# Side-chain changes at a nanobody interface with bacterial profilin

A methionine on a strand of the target, a bacterial profilin, lay at the centre of the binding site, with nonpolar side chains around it and acidic residues to either side. The binder was a nanobody (VHH). All structures and differences in binding described here were computed, and none was measured.

Target sequence: MSVATPDWVARHDAKLVASENGQSWMLFFGDELTYLISLIPSKGKHGVKIMQTINGKQLPCDKIFDTADEACLAGLDVFRAKVGW

Starting nanobody sequence: QVQLQESGGGLVQPGGSLRLSCTASESISNINDMGWYRQISGKERELVARIAIKRGRTDYSDSVKGRFTITRDNTKNTVYLQMNSLKRGDTAVYYCNAFVVRRGLFSEIWGQGTQVTVSS

Folding the sequences together gives this model.
């Protein structure tokens, strides 16, 4: 099941592109890939990894979610909180 | 399906240089980004360098900035990683990576890896 792009993403001139396998999303600003959000398996549930492409470092997110959609949205929220949107 | 082939790995002394190549099996018109990751034994793969194929923007991990340079040759569907001032901590398997966009979705493609060993 794909996650609909949140309104706040579009409002900031950003774009979210899902992977074919539904396990990752690319976040673009003005045609530049800036973040990669990936689902990771964790104890039979879903964790999330958020990587900054500018330096390869991950934003911290240690929560585990029942569904992939929840994990994706949480990863987006971690990014949103980091940049103050 | 896009395939990636790495070459150029090998054994080199500290302070030495190597140049890695990664060639895509198809035109890179569908490739958004290409780059290099490495896996140091016992650790997770980590980003080394990326290049946006259309615009040429490059990104590097902090550990290699100033020493490594990623470049592209779109006519050969190839990216290069010039590795200078190599250190023992650079010893790893280096993997080429690409993001391919088709029909509004992307796929992540990996090469098989090439070993770089920095040893005196």
């Amino acid at each position: 099941m794909s996650v609909a792009t949140p309104d706040w993403v579009a409002r900031h001139d950003a774009k979210l592109v899902a992977s074919e396998n539904g396990q990752s999303w690319m976040l673009f600003f003005g045609d530049e890939l800036t973040y990669l959000i990936s689902l990771i398996p964790s104890k039979g549930k879903h964790g999330v990894k958020i990587m900054q492409t500018i330096n390869g470092k991950q934003l911290p997110c240690d929560k585990i979610f029942d569904t992939a959609d929840e994990a994706c949205l949480a990863g987006l929220d971690v990014f949103r909180a980091k940049v103050g949107w | 399906q896009v395939q990636l082939q790495e070459s150029g790995g090998g054994l080199v002394q500290p302070g030495g240089s190597l140049r890695l190549s990664c060639t895509a099996s198809e035109s890179i018109s569908n490739i958004n980004d290409m780059g290099w990751y490495r896996q140091i034994s016992g650790k997770e793969r980590e980003l080394v360098a990326r290049i946006a194929i259309k615009r040429g923007r490059t990104d590097y991990s902090d550990s290699v900035k100033g020493r490594f340079t990623i470049t592209r040759d779109n006519t050969k569907n190839t990216v290069y990683l010039q590795m200078n001032s190599l250190k023992r901590g650079d010893t790893a398997v280096y993997y080429c990576n690409a993001f391919v966009v088709r029909r509004g979705l992307f796929s992540e493609i990996w090469g098989q890896g090439t070993q770089v060993t920095v040893s005196s």

Residues were numbered sequentially along each chain, without an antibody numbering scheme. In the starting model the methionine, target Met26, met Phe99 and Phe106 of the binder's third complementarity-determining region (CDR3). CDR2 faced target Glu32, Thr53 and Ile54, while CDR1 touched target Phe28. Each variant was made from, and compared with, the best design at that point, called the parent sequence.

## CDR3 and positions outside the contact surface

The variant with the CDR3 changes V101I and S107N was predicted to bind much better than the starting sequence. Binder Val101 had only grazed target Met26, whereas isoleucine, larger by one carbon, rested against both Val17 and Met26. Binder Asn107 kept the hydrogen bond that serine had made to target Glu20 and also packed against that residue. Elsewhere, binder Leu47 gained contact with target Met51, and binder Phe99 lost contact with target Leu33. Fuller coverage of the target surface may have helped, but neither change could be credited alone. Both were carried forward.

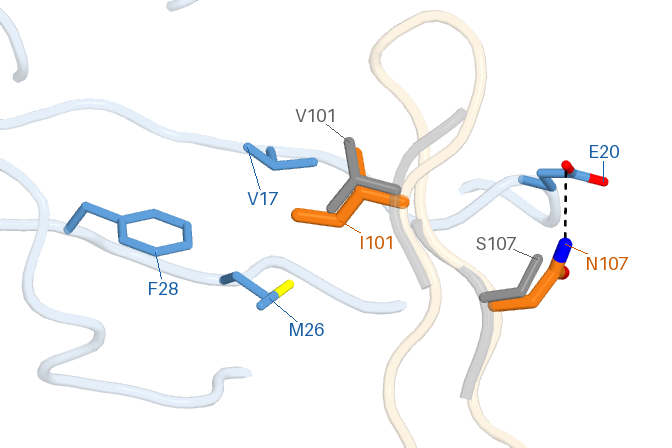
V101I and S107N beside target Val17, Glu20, Met26 and Phe28, with old side chains in gray, new ones in orange and target residues in blue. Each close-up shows one of several predicted models, with close polar atoms joined by dashes; only those that persist from model to model count as bonds in the text.

Combining I28L in CDR1 with T58A in CDR2 gave a variant that came out ahead in the prediction. Neither binder position touched the target consistently before or after, so the contacts did not explain the gain, although an indirect effect on loop shape was possible. Both changes entered the parent sequence.

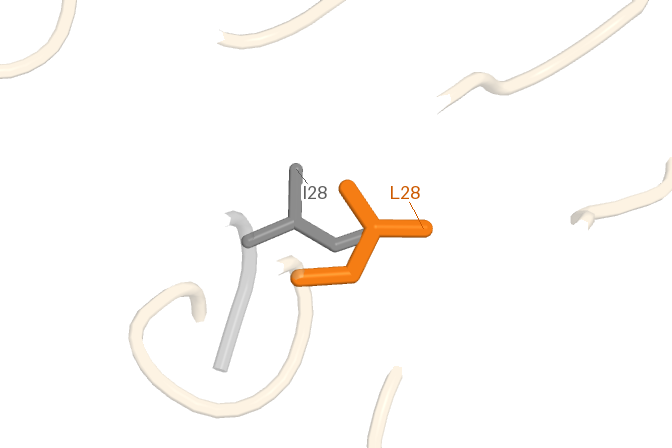
I28L in the binder, with no target residue near enough to be drawn.

With L105Y and F106H in CDR3, the nanobody was predicted to bind much worse. In the parent sequence, Leu105 lay along target Ala18, Ser19 and Glu20. Binder Phe106 nestled among target Val17, Ala18, Ser19, Ser24, Trp25 and Met26, and its backbone formed hydrogen bonds with the backbone of Ala18 and Glu20. The variant could not be placed reliably on the target. A smaller, more polar histidine may have filled the phenylalanine's site poorly, though the tyrosine could also have contributed. Neither change was kept.

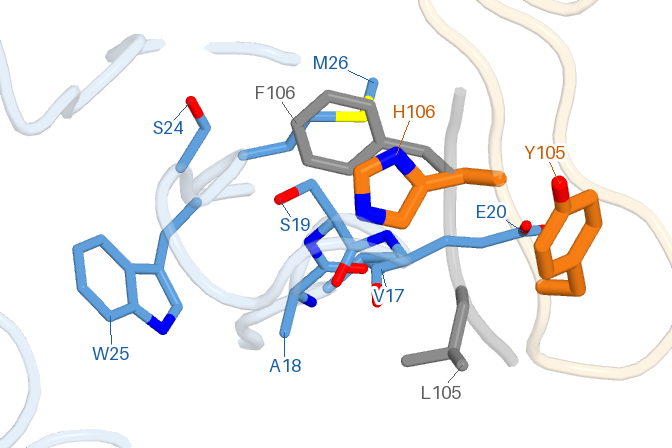
F106H and L105Y overlaid on the earlier design's pose, with target Val17 to Glu20 and Ser24 to Met26.

The single CDR3 change F99L was predicted to bind better. Leucine contacted target Met26 and Leu36, as phenylalanine had, and the only other difference was that binder Arg50 no longer touched target Leu33. The contacts therefore gave no clear reason, but a compact aliphatic side chain may have fitted this nonpolar surface more easily than a rigid ring. Leu99 became part of the parent sequence.

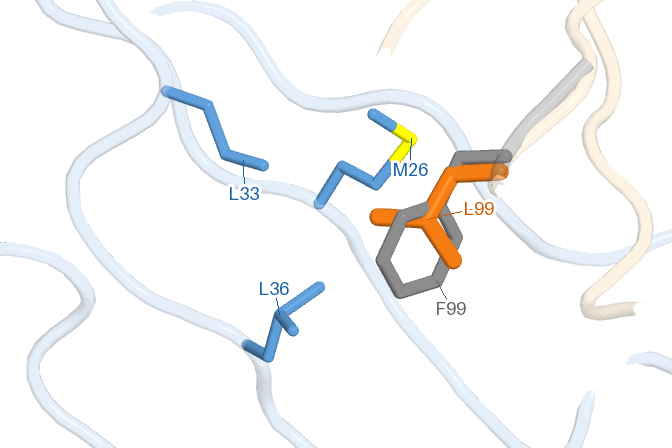
F99L next to target Met26, Leu33 and Leu36.

Restoring the original CDR3 serine with N107S left predicted binding about the same. Serine gave up asparagine's packing against target Glu20 but still formed a hydrogen bond to it. Either small polar side chain appeared to suit the carboxylate, and the extra packing seemed to add little in this background. The parent sequence retained Asn107.

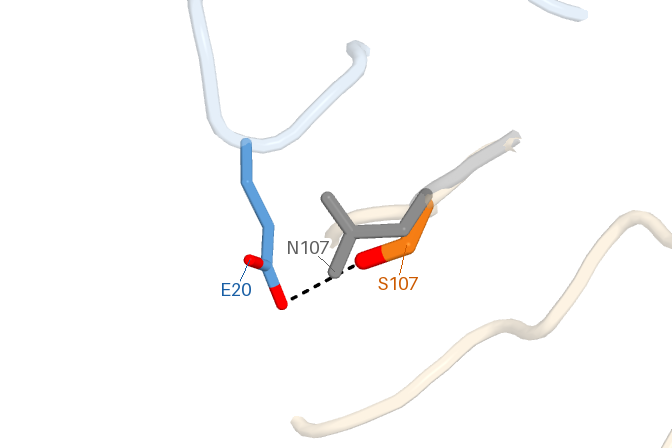
N107S next to target Glu20.

## CDR2 and the acidic edge of the site

The CDR2 variant R50L came out level with the parent sequence in the prediction. Leucine leaned on target Thr53 as arginine had, which suggested that this contact needed the hydrocarbon part of a side chain more than its charge. Binder Arg55 gained packing against target Asp31, and binder Asp62 gained a backbone hydrogen bond with target Asn55, without net benefit. The change was not adopted.

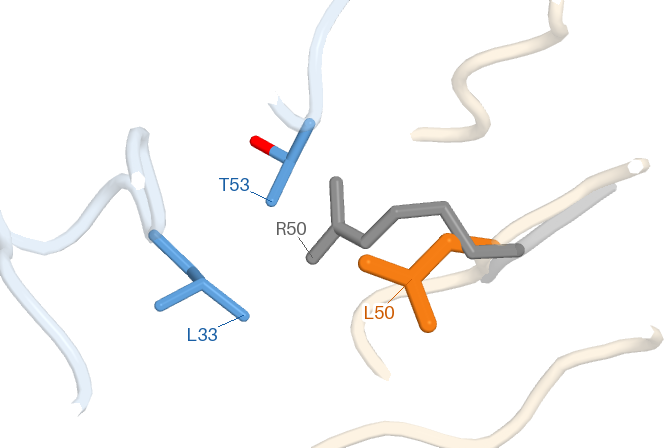
R50L with target Leu33 and Thr53.

Pairing R57K in CDR2 with G104V in CDR3 put the variant far behind in the prediction. Binder Lys57 preserved arginine's salt bridge to target Glu32 and added packing against it. Binder Val104, like the glycine, only brushed target Val17 and Ala18. These contacts did not account for the loss. A β-branched valine might have strained the CDR3 backbone, but its effect was not separated from that of the lysine, and both were discarded.

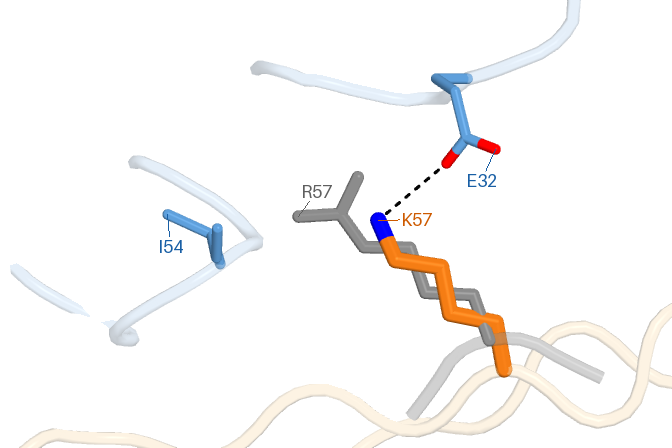
R57K with target Glu32 and Ile54.

R55P, in CDR2, made no appreciable difference to predicted binding. Binder Arg55 had formed salt bridges with target Asp31 and Glu32, and proline made no lasting contact in their place. Surface salt bridges often yield little net energy, because the charged groups are already well solvated by water, and that may have applied here. The parent sequence stayed as it was.

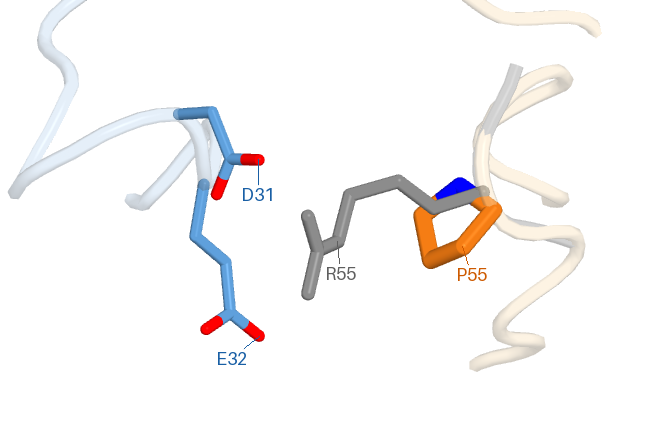
R55P with target Asp31 and Glu32.

## The nonpolar surface around target Met26 and the loop at target Ile54

A variant carrying R57S in CDR2 and I101F in CDR3 was predicted to bind much worse. Serine lost the salt bridge from binder position 57 to target Glu32. Binder Phe101 still reached target Val17 and Met26, but nearby binder Leu99 lost its contact with target Leu36. The larger ring may have disturbed the packing around the methionine, although the two changes could not be weighed separately. Neither was retained.

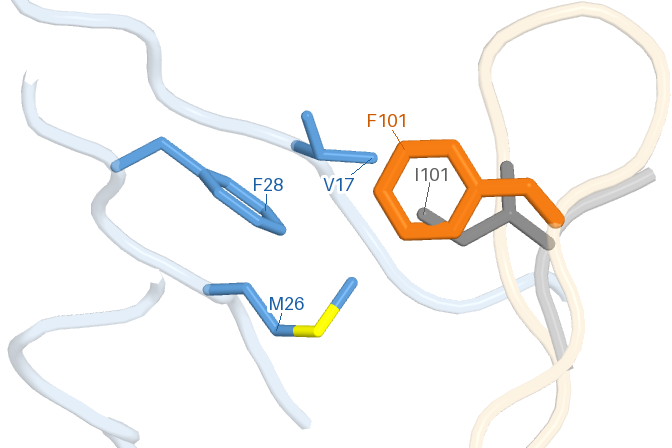
I101F beside target Val17, Met26 and Phe28.

R57Y together with L99Y also came out far behind in the prediction. Binder Tyr57 made no persistent contact in place of the salt bridge, while Tyr99 remained against target Met26 and Leu36. The surrounding interface shifted: binder Leu47, Arg55 and Asp59 lost interactions with target Met51, Glu32 and Thr53, respectively, and binder Asn32 and Phe106 gained contacts with target Phe28 and Leu36. A bulky ring bearing a hydroxyl may have suited position 99 poorly, consistent with the earlier preference for leucine over phenylalanine, but this pair did not isolate it. The variant was dropped.

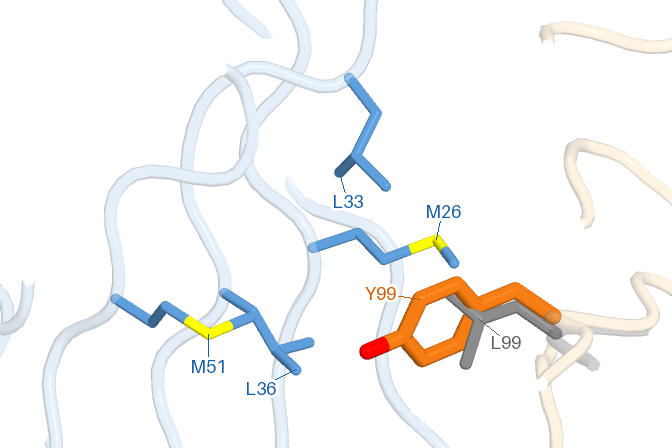
L99Y among target Met26, Leu33, Leu36 and Met51.

Predicted binding was essentially unchanged by D59N in CDR2 combined with G104Y in CDR3. Binder Asn59 lay against target Thr53 and Ile54 just as the similarly shaped aspartate had, suggesting that a negative charge was unnecessary there. Despite its size, binder Tyr104 only skimmed target Val17 and Ala18. Binder Arg55 added packing against target Asp31. The parent sequence was kept.

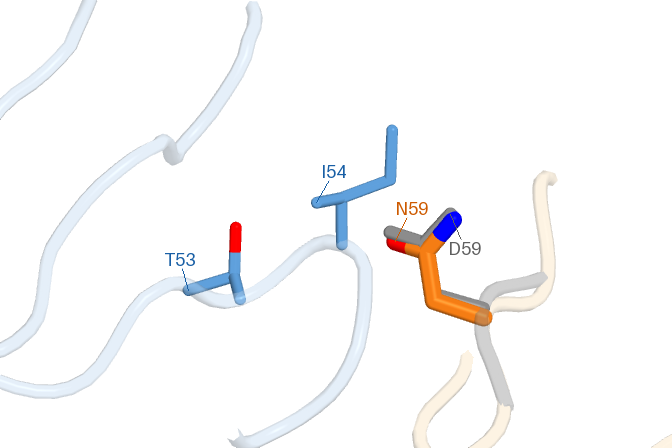
D59N beside target Thr53 and Ile54.

The CDR3 reversion I101V was predicted to bind about as well as the parent sequence. Valine withdrew from target Val17 and kept only marginal contact with Met26, while binder Asn32 and Asp33 picked up contacts with target Phe28 and Leu33, perhaps in compensation. Thus V101I and S107N, which together had produced a large predicted gain, could each be undone singly at little cost in this later background. Ile101 remained in place.

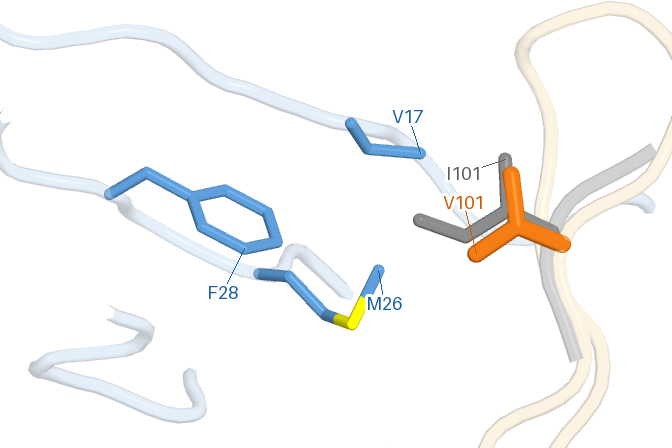
I101V beside target Val17, Met26 and Phe28.

When N32I in CDR1 was combined with D59T in CDR2, the variant fell far behind in the prediction. Binder Asn32 had scarcely reached target Met26 and Phe28, whereas isoleucine settled against Phe28 and Leu33. Binder Thr59 exchanged contact with target Thr53 for Asn55, stayed against Ile54 and formed a hydrogen bond to its backbone. In the binder framework, Leu47 lost contact with target Met51. The new local contacts may have come at the expense of the overall fit, but the cause was unclear. Both changes were set aside.

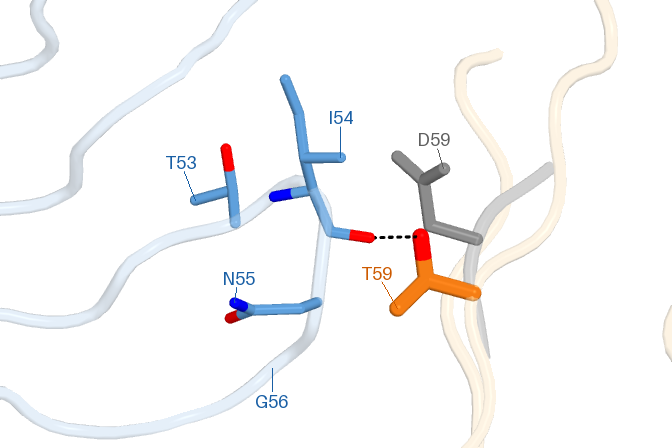
D59T beside target Thr53, Ile54, Asn55 and Gly56.

The CDR3 changes L99A and N107T yielded a variant predicted to bind much worse. Binder Ala99 still touched target Met26 but no longer reached Leu36, and binder Thr107 sat against target Glu20 without the hydrogen bond made by asparagine or serine. Binder Ile101 also lost target Met26, and binder Arg50 moved from target Thr53 to Leu33. Thinner nonpolar packing, the missing hydrogen bond or both could have been responsible. The parent sequence was unchanged.

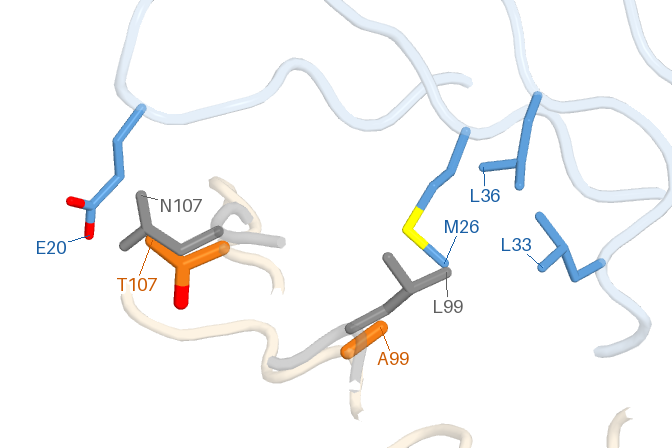
L99A and N107T with target Glu20, Met26, Leu33 and Leu36.

## The site around target Ala18 and the CDR2 flank

L105Y with F106I, both in CDR3, came out far behind in the prediction. In the parent sequence these binder positions covered the target from Val17 to Glu20 and from Ser24 to Met26, but no dependable binding geometry emerged for the variant. Isoleucine is nonpolar yet lacks a flat ring, so hydrophobicity alone may have been insufficient at position 106. Because Tyr105 was again present, that inference remained tentative. The pair was not carried forward.

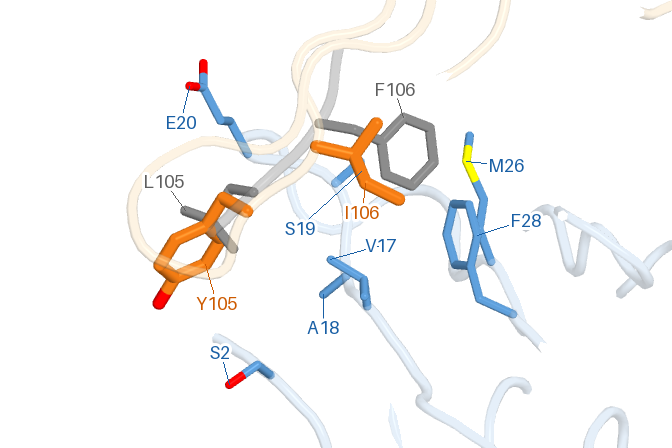
F106I and L105Y with target Ser2, Val17 to Glu20, Met26 and Phe28.

The nanobody bearing R57E in CDR2 and F106S in CDR3 was predicted to bind much worse. Its position on the target was too uncertain for contacts to be assigned. Glutamate put a negative charge where binder Arg57 had paired with target Glu32, and serine removed the ring that had lain against target Val17, Trp25 and Met26. Charge repulsion and lost packing were both plausible causes, and neither change was kept.

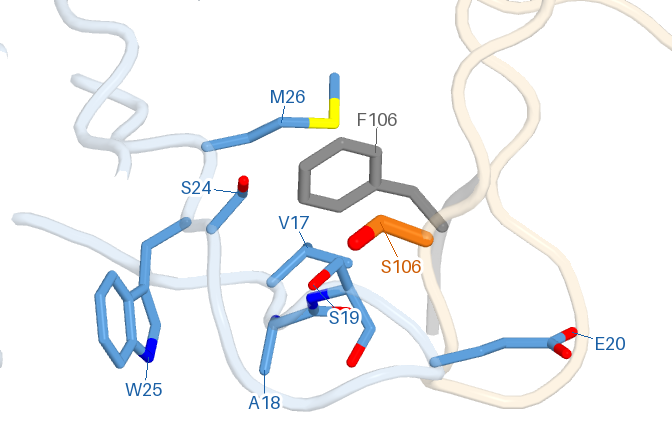
F106S overlaid on the earlier design's pose, with target Val17 to Glu20 and Ser24 to Met26.

On its own, the CDR2 change R57P came out roughly even in the prediction. Proline had no stable contact with the target, and binder Arg55 also lost its salt bridge to target Glu32 while gaining packing against Asp31. Pairing with Glu32 therefore appeared dispensable. This shifted suspicion toward the accompanying changes in earlier variants at position 57, without showing that every residue would be tolerated there. The parent sequence kept Arg57.

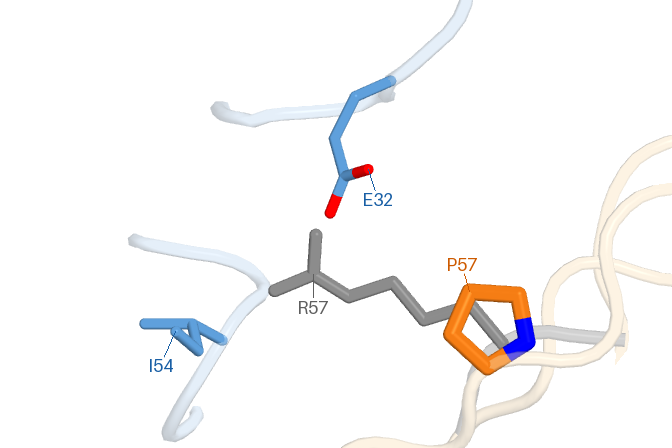
R57P with target Glu32 and Ile54.

F106K alone, in CDR3, was predicted to bind much worse. Whereas binder Phe106 had combined broad side-chain packing with backbone hydrogen bonds to target Ala18 and Glu20, the lysine variant had no reliable placement. Here the loss could be attributed to position 106 itself. A flexible, charged side chain probably could not replace the ring in this largely nonpolar site, and the backbone pairing may have depended on the ring being seated. The change was rejected.

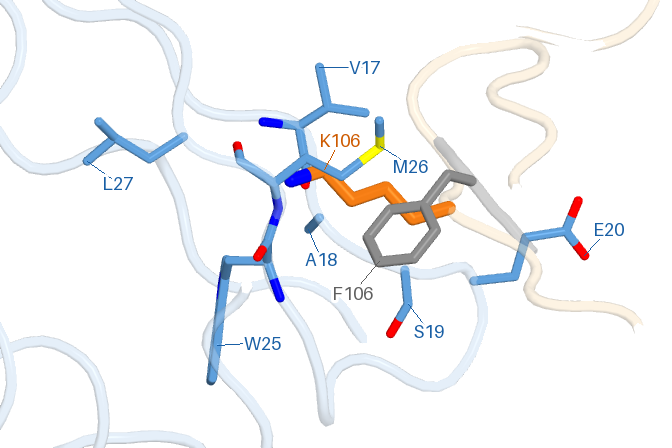
F106K overlaid on the earlier design's pose, with target Val17 to Glu20, Trp25, Met26 and Leu27.

The CDR2 variant D59Q was predicted to bind neither better nor worse. The longer, neutral glutamine stayed against target Ile54 but lost the contact that aspartate had made with Thr53. As with asparagine, the result suggested that charge at binder position 59 mattered little. Asp59 was retained.

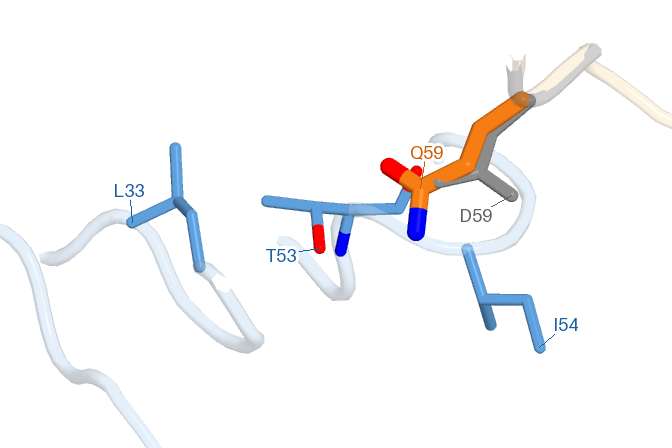
D59Q with target Leu33, Thr53 and Ile54.

## The interface as a whole

The best design carried I28L, T58A, F99L, V101I and S107N. It was predicted to bind much better than the starting nanobody, and its interface was modelled with confidence.

Final nanobody sequence: QVQLQESGGGLVQPGGSLRLSCTASESLSNINDMGWYRQISGKERELVARIAIKRGRADYSDSVKGRFTITRDNTKNTVYLQMNSLKRGDTAVYYCNALVIRRGLFNEIWGQGTQVTVSS

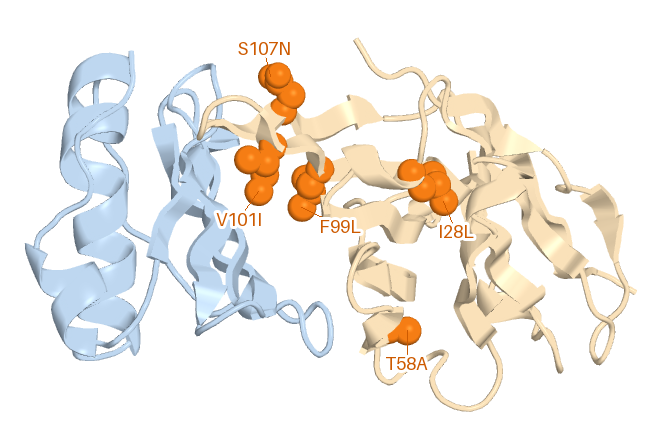
The final complex, with the target in pale blue, the binder in pale orange and side chains that differ from the start as orange spheres.

The predictions favored a binder anchored through CDR3, above all by Phe106, with its ring between target Val17 to Ser19 and Ser24 to Met26 and its backbone paired with Ala18 and Glu20. Medium-sized aliphatic side chains suited the surface around target Met26: leucine at binder position 99, and isoleucine or valine at 101. At binder position 107, asparagine or serine supplied a hydrogen bond to target Glu20. Binder Leu105 was never changed alone, so its own contribution remained uncertain.

CDR2 and the framework completed the modelled interface, but the charges at binder positions 50, 55, 57 and 59 could each be removed with little predicted effect. The clearest change to avoid was replacement of Phe106. Tyrosine or alanine at binder position 99, phenylalanine at 101, valine at 104, threonine at 107, and Ile32 with Thr59 were also disfavored, although only on the evidence of paired changes. Overall, the predictions favored a close nonpolar fit around target Met26 and Ala18 over salt bridges at the acidic edge.